Engineer: The target is a RES domain-containing protein from Cytophagales: MLMYRLVQAAFRHEPLSGEGAARYGGRWNPKGVSLLYTTESPALSLLEILVHLNLNRIPEYFLVTLEVPDSMRTYRSEDLPKGWQSVGNAHPLPSQTFLLEWLMRPDRLLVEVPSAILPIMSNYLINPRHPLFSDCRVVNSELLAIDERLYDAGRR

The starting minibinder is: SSSIEDEMRRIVKKAVSEIREARRSGGDSEESRFRIIQALGELVELMEKLVKGGNEKGLAKFVERIFRNFKDESRVIAILEKALEMELSAYSS

Predicted structure:
């Protein structure tokens, strides 16, 4: 299965690292828990970054394409707890609590969840604790050229 | 089936309205950014459908509508152009 991830240029040699998620937490993982976030499409990966970045400064990224073993559990929106799309300050987030057992003891390599931005499309959450994680492969890595118009100084 | 152009008109018009409202109500807030990106997500989904379907004429019309409707929105244009470039590169490989 093909999946996409934007990796900051500083970390381009560790494209499968979940340490960013562990350091800061994410929608689906609490701080201290490693998780690899990928998207169904390249364009969705861009939108996912832009939601959380200050548009005045965007670091350089590589678009990494992963080939991942088909060991998956799918959750649709109706399967998810209320408030899973929220950007609130609840602690822990409902989405984090929902996946906690799988995060710690994965019975599948990855989980498919709806994108909070575009729920008709999926994000794939890949668990580094699963034995099949070592079978994930980088099949492409391409520098994402930063367009100066993406910054707030888009008067050009 | 014969309604892809009608769907395109509806989605583009909706996205214009949603982006204007998000900016009017929220300025540069995180909430406003999220709403703008969601509206762009609907455009990206339509664009992917056109790319994956090999609909070159539909894609050309889509691009024309984007430039016409967002001509004063250079950041929006840049995001959509980059998204399209990323999808075309992935589809061709």

Analyst: Every structure and outcome here is a model's prediction, plausible but untested by experiment.

Engineer: The first design makes Q38->Y in binder helix 2, with S74->H and K82->M in helix 4. Q38 hydrogen-bonds to the backbone of target A116, S74 grazes R149, and K82 lies against L46 and L144, bonding to A145's backbone. What happens?

Analyst: It is far more likely to bind, by the model, and becomes the current lead. Y38 rests on target I117, H74 grazes R149, and M82 adds I146, D147 and L150 to lysine's nonpolar contacts. Both hydrogen bonds go, but uncharged methionine probably suits this greasy patch better, though the mutations share the credit.

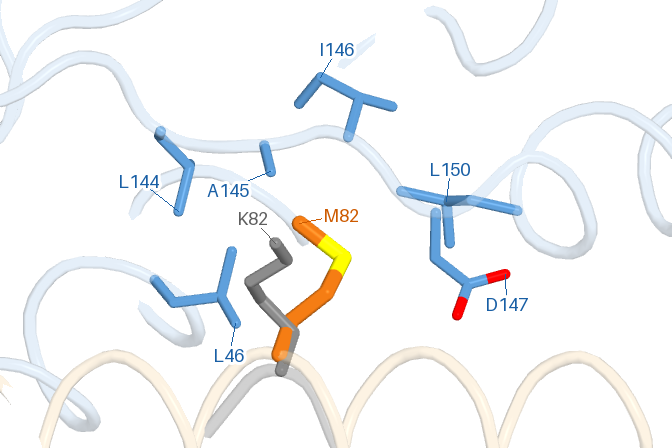
K82->M by target L46, L144, I146 and L150, with the old side chain gray, the new one orange and target residues blue. In every panel, a dashed line is a polar contact in that particular model; the text counts only contacts that most of the models share.

Engineer: What about I37->V, G53->A and Y91->F? In helix 2, I37 touches target L47, L50 and V51, while G53 has no lasting partner. In helix 4, Y91 meets P42.

Analyst: A weaker binder is expected. V37 keeps those neighbors and adds I117, F91 still meets P42, and A53 stays clear. Valine may fill the space less fully, but the contacts offer no clear cause.

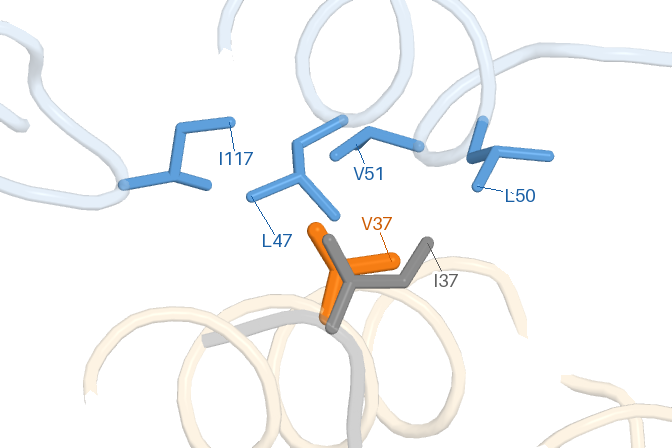
I37->V among target L47, L50, V51 and I117.

Engineer: Take R75->F, A78->K and S89->R in helix 4. R75 lies along target L55, L150 and A153, A78 faces D147 and R149, and S89 hydrogen-bonds to E142.

Analyst: The model makes binding far less likely. F75 loses L55, and R89 loses the hydrogen bond. K78 pairs with D147 but brings positive charge near R149, whose salt bridge to binder E81 disappears. That disruption may outweigh the new pairing.

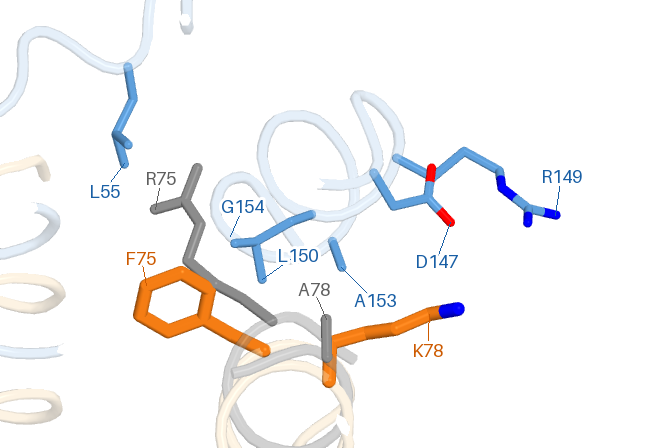
R75->F and A78->K near target L55, D147, R149 and L150.

Engineer: And F34->M with M86->E? F34 in helix 2 touches target V51, and M86 in helix 4 nestles among L6, P42, L46, L63 and L144.

Analyst: This is expected to be a much weaker binder, and the model cannot place it reliably on the target. Burying glutamate's charge in a hydrophobic pocket is a likely cause, though losing the aromatic ring could contribute.

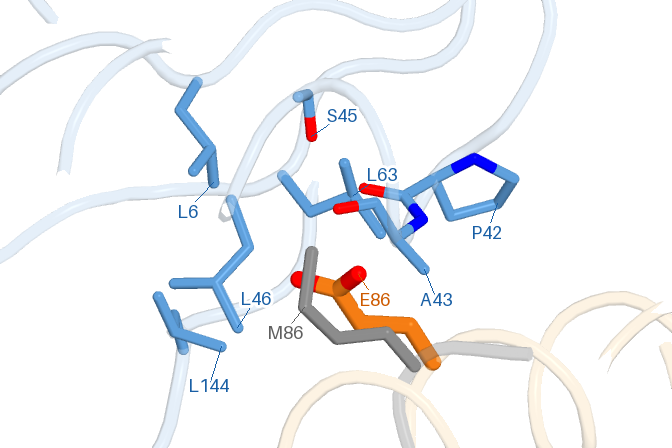
M86->E, laid onto the earlier design's pose, near target L6, P42, L46, L63 and L144.

Engineer: Suppose we make Y38->H, A78->D and E81->D. Y38 rests on target I117, while A78 and E81 in helix 4 both sit by D147 and R149, with E81 salt-bridging the latter.

Analyst: Its predicted chance of binding drops sharply. H38 bonds to I117's backbone and D78 touches R149, but D81 loses hold of the target. Aspartate is probably too short to preserve the bridge.

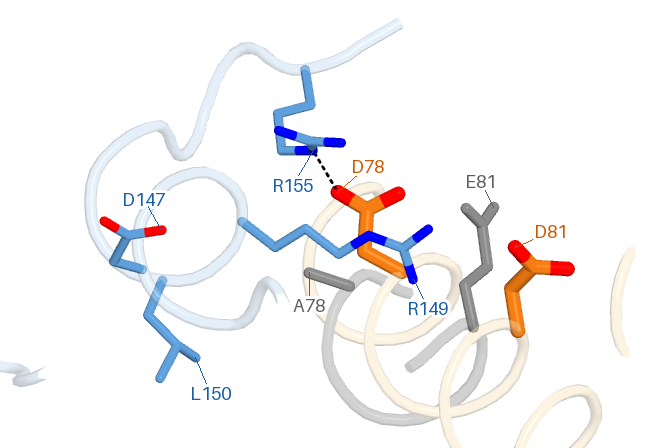
A78->D and E81->D beside target D147, R149 and L150.

Engineer: How do E48->L and A90->E fare? E48 in helix 2 hydrogen-bonds to target S41 and touches M121. A90, near the binder's C-terminus, sits against Y4 and P42.

Analyst: They leave it less likely to bind, by the model. L48 keeps M121 but cannot make the hydrogen bond, and E90 finds no stable partner. Either loss could matter.

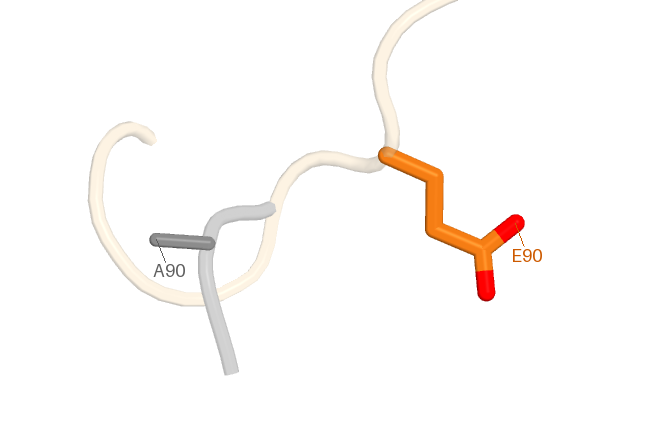
A90->E, with the old binder laid onto the new pose and no target residue near enough to draw.

Engineer: What if E48->Q, at that S41 and M121 contact, comes with Y91->P, replacing the tyrosine against target P42?

Analyst: Predicted binding is about the same, so the current lead stays. Q48 touches S41 and M121 without the hydrogen bond. P91 meets T65 and N140, and its backbone bonds to target Y4. These gains may offset the losses.

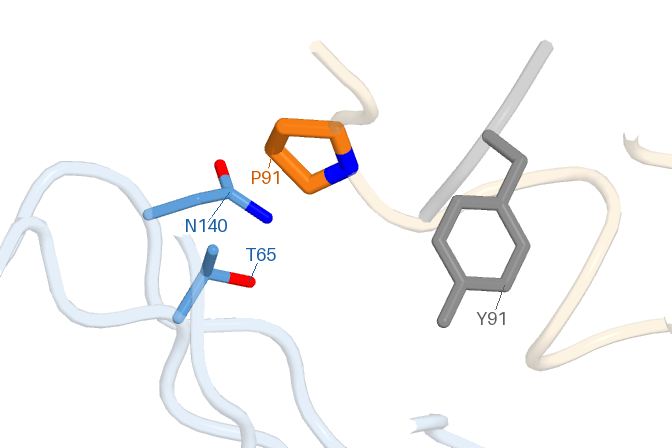
Y91->P near target T65 and N140, with the old binder laid onto the new pose.

Engineer: Consider E42->Q and A90->S. E42 in helix 2 just brushes target L118, and A90 sits against Y4 and P42.

Analyst: The model expects a weaker binder. Q42 remains peripheral, while S90 only skims alanine's partners. With the glutamate result, this suggests position 90 prefers a nonpolar side chain, though neither mutation there appears alone.

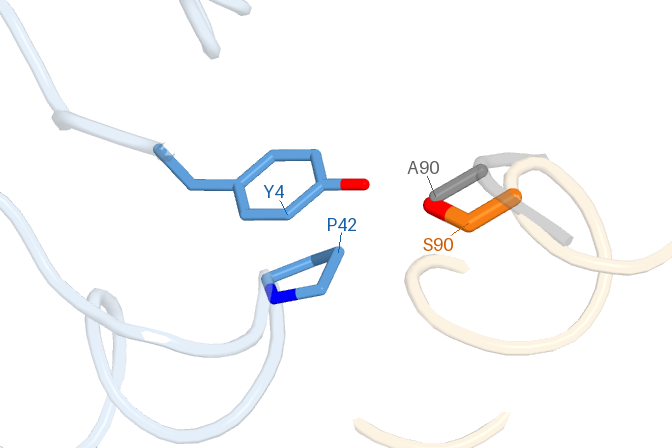
A90->S beside target Y4 and P42.

Engineer: What of E45->A and F67->R? E45 in helix 2 lies against target I120 and M121, and F67 in helix 3 makes no consistent target contact.

Analyst: Binding becomes more likely, by the model, and this is now the current lead. A45 lightly touches L118, I120 and M121, while R67 stays off the interface. Removing a charge from that hydrophobic surface may help, although an indirect effect of R67 is possible.

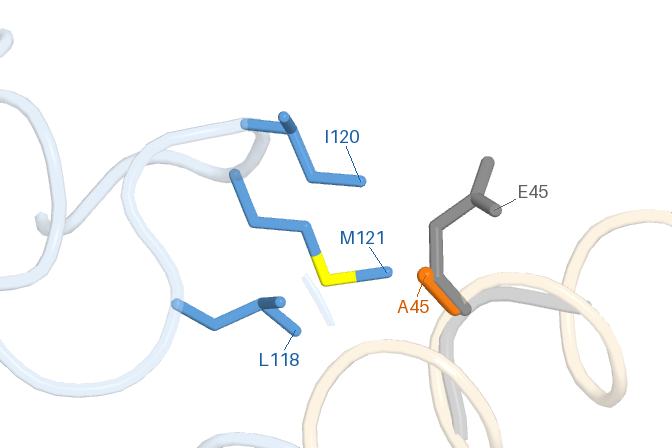
E45->A facing target L118, I120 and M121.

Engineer: Now A78->L, I79->L and E87->I, in helix 4. A78 touches target D147, R149 and L150, I79 touches L50 and L150, and E87 hydrogen-bonds to A43's backbone.

Analyst: Much weaker binding is predicted. L78 keeps the same neighbors, L79 trades L150 for L46 and L47, and I87 touches A43 without the bond. Extra bulk at 78 and a changed shape at 79 may unsettle the helix's fit.

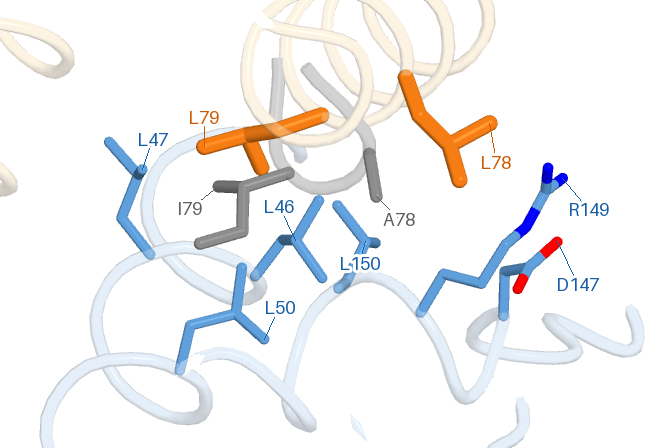
I79->L and A78->L near target L46, L47, L50, R149 and L150.

Engineer: How about E48->M, R75->K and A83->L? E48 bonds to target S41, and R75 bonds to L150's backbone while touching L55 and A153. A83 in helix 4 faces A43.

Analyst: This design is far less likely to bind, by the model. M48 lies on L118 and M121, K75 forms a salt bridge with D152, and L83 reaches L46. These additions apparently cannot offset the two lost hydrogen bonds, or possible crowding at 83.

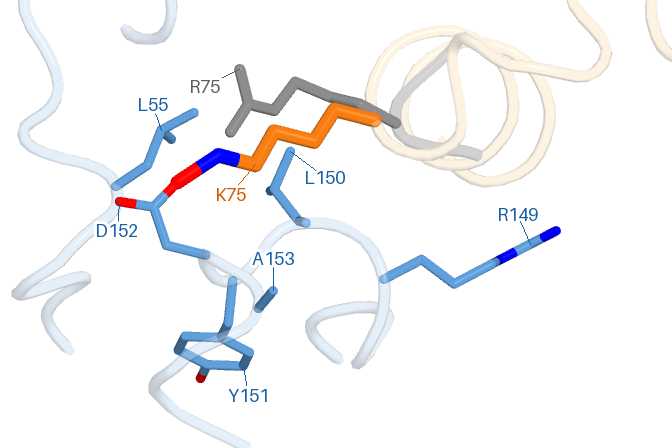
R75->K near target L55, L150, D152 and A153.

Engineer: Next come R75->Y, M82->Y and S89->H. R75 holds target L55, L150 and A153, M82 spans L46, L144, I146, D147 and L150, and S89 bonds to E142.

Analyst: The expected result is a far weaker binder. H89 keeps its bond, but Y75 retains only A153. Y82 bonds to the backbones of L144 and A145 while giving up I146, D147 and L150. Rigid rings probably follow this surface less well than flexible chains.

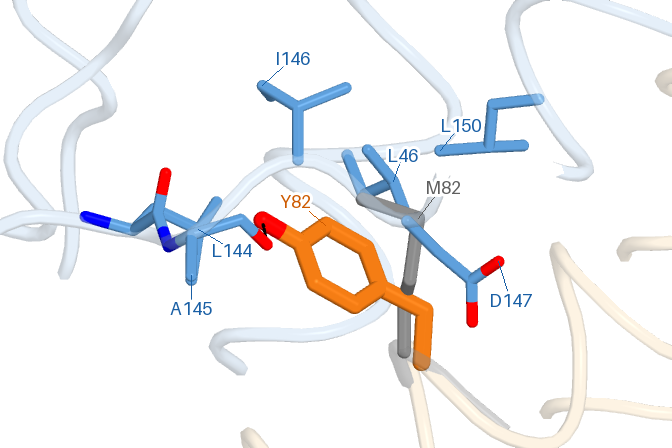
M82->Y among target L46, L144, A145, I146 and L150.

Engineer: What follows from E42->I, E48->Q and A78->I? E42 brushes target L118, E48 bonds to S41, and A78 faces D147, R149 and L150.

Analyst: By the model, binding is much less likely. I42 and Q48 make only glancing contacts, and I78 keeps alanine's partners, while binder F34, I37 and Y38 each lose contact with a target residue. E48->Q appeared in a neutral design, so suspicion leans toward bulk at 78, without clearing I42.

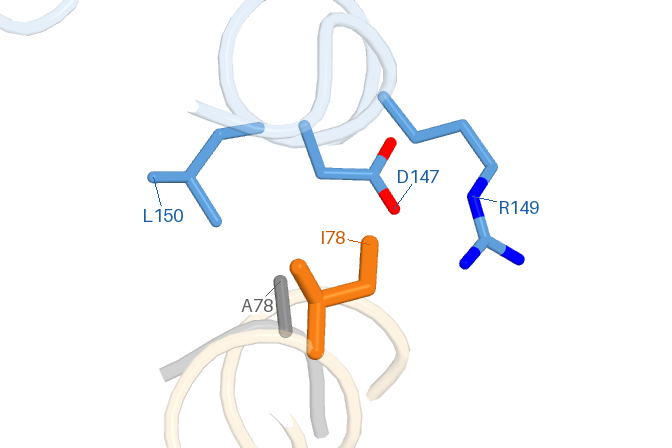
A78->I against target D147, R149 and L150.

Engineer: And V44->A, S89->F and Y91->P together? V44 in helix 2 touches target A43 and L47, S89 bonds to E142, and Y91 meets P42.

Analyst: That is expected to bind more weakly. A44 hardly reaches its neighbors, F89 cannot bond to E142, and binder E48 loses S41 and M121. P91 repeats its contacts from the neutral design, so the other two mutations are likelier causes.

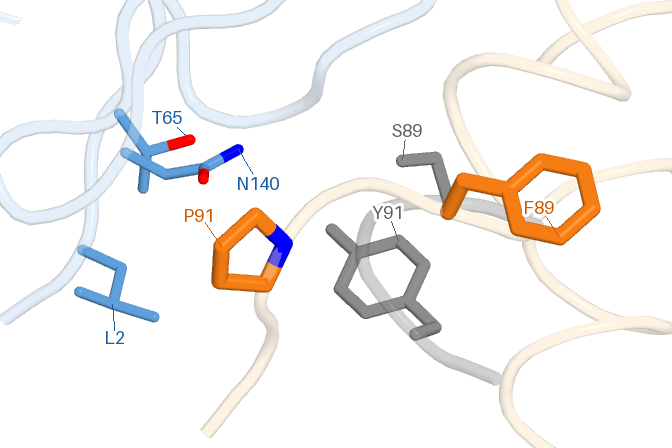
Y91->P and S89->F near target L2, T65 and N140, with the old binder laid onto the new pose.

Engineer: Take A83->L and L84->A in helix 4. A83 faces target A43, while L84 has no regular target partner.

Analyst: The predicted likelihood of binding falls steeply. L83 adds L46 and L47 and A84 stays clear, but binder E48 loses its S41 bond and M86 loses L6. Leucine may wedge the surfaces apart, consistent with its earlier showing, or losing L84 may loosen the binder's fold.

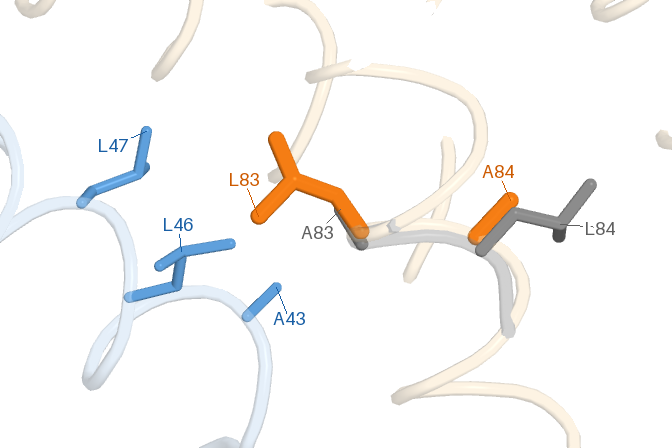
A83->L and L84->A, with target A43, L46 and L47.

Engineer: What about G41->N with E87->I? G41 in helix 2 is at the fringe of target L47 and L118, and E87 bonds to A43's backbone.

Analyst: It is less likely to bind, by the model. N41 settles against L118, and I87 touches A43 without a hydrogen bond. Asparagine may be an awkward polar neighbor for leucine, or isoleucine's early branch may fit poorly.

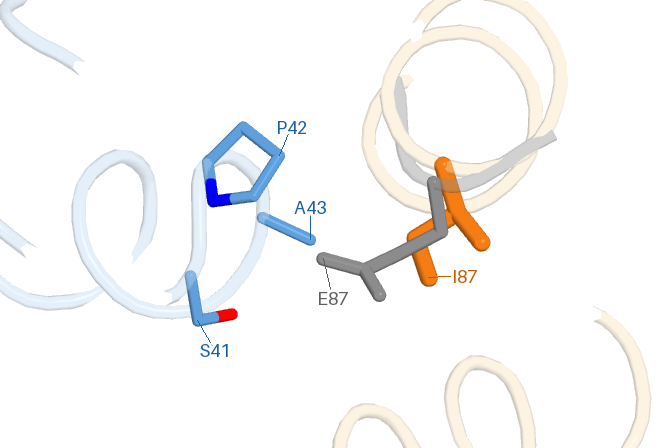
E87->I beside target S41, P42 and A43.

Engineer: And E42->Q with E87->L? Again, E42 brushes target L118 and E87 bonds to A43's backbone.

Analyst: This pair is expected to give a stronger binder and becomes the current lead. Q42 skims I117 and L118, L87 rests on A43, and binder R33 in helix 2 gains L50, V51 and L55. The bond at 87 thus looks dispensable, and leucine may fit better than isoleucine. E42->Q also appeared in a weaker design, which hints at L87 without isolating it.

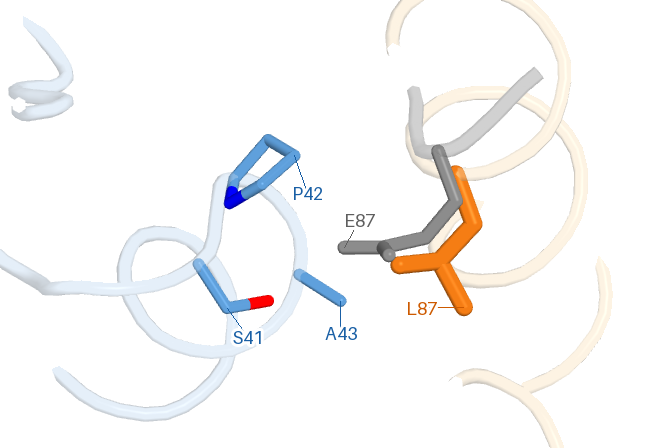
E87->L beside target S41, P42 and A43.

Engineer: How do R65->L and H74->E compare? R65 in helix 3 is away from the interface, and H74 leans on target R149.

Analyst: The model finds it about as likely to bind, so neither is kept. L65 remains uninvolved, and E74 touches R149 without a salt bridge, which may be why the opposite charge brings no evident gain.

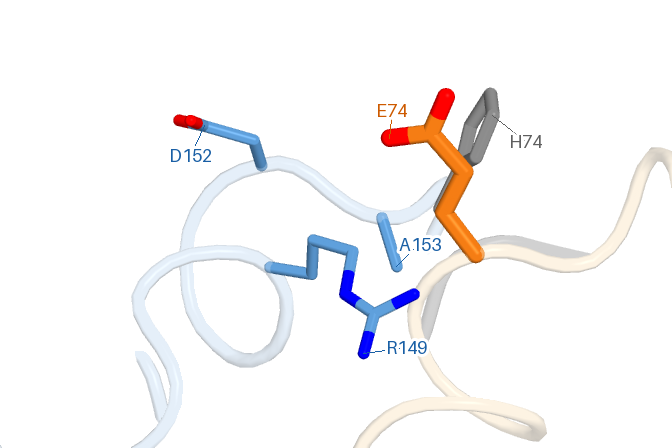
H74->E near target R149, D152 and A153.

Engineer: Which design is best overall?

Analyst: The current lead, carrying Q38->Y, E42->Q, E45->A, F67->R, S74->H, K82->M and E87->L. Its interface is confidently predicted, and it is expected to be a far stronger binder than the start: SSSIEDEMRRIVKKAVSEIREARRSGGDSEESRFRIIYALGQLVALMEKLVKGGNEKGLAKFVERIRRNFKDEHRVIAILEMALEMLLSAYSS

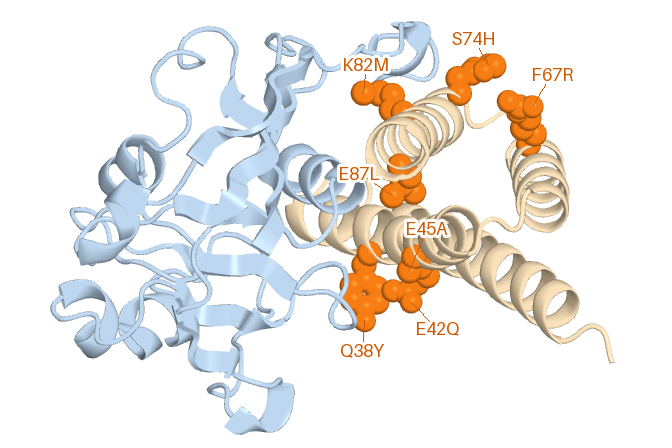
The final complex, target pale blue and binder pale orange, with side chains changed from the start as orange spheres.

Engineer: So what does this target want from a binder?

Analyst: The predictions favor a largely hydrophobic face on helices 2 and 4. Binder I37, V44 and I79 cover the target helix around L47 and L50, aromatic F34 and Y38 meet I117, and flexible methionines at 82 and 86 fit around L46 and L144. Alanine at 45 and leucine at 87 appear to suit nonpolar neighbors.

Around that face, they favor arginine at 75 for the backbone of target L150, glutamate at 81 to reach R149, and hydrogen bonds from binder E48 and S89 to target S41 and E142. Positions 78, 83 and 90 look best as alanine. Since mutations always come in groups, these preferences are inferences, but the predictions argue against charge at 86, rings at 75 or 82, a shorter acid at 81, and bulk at 78 or 83, even where it adds contacts.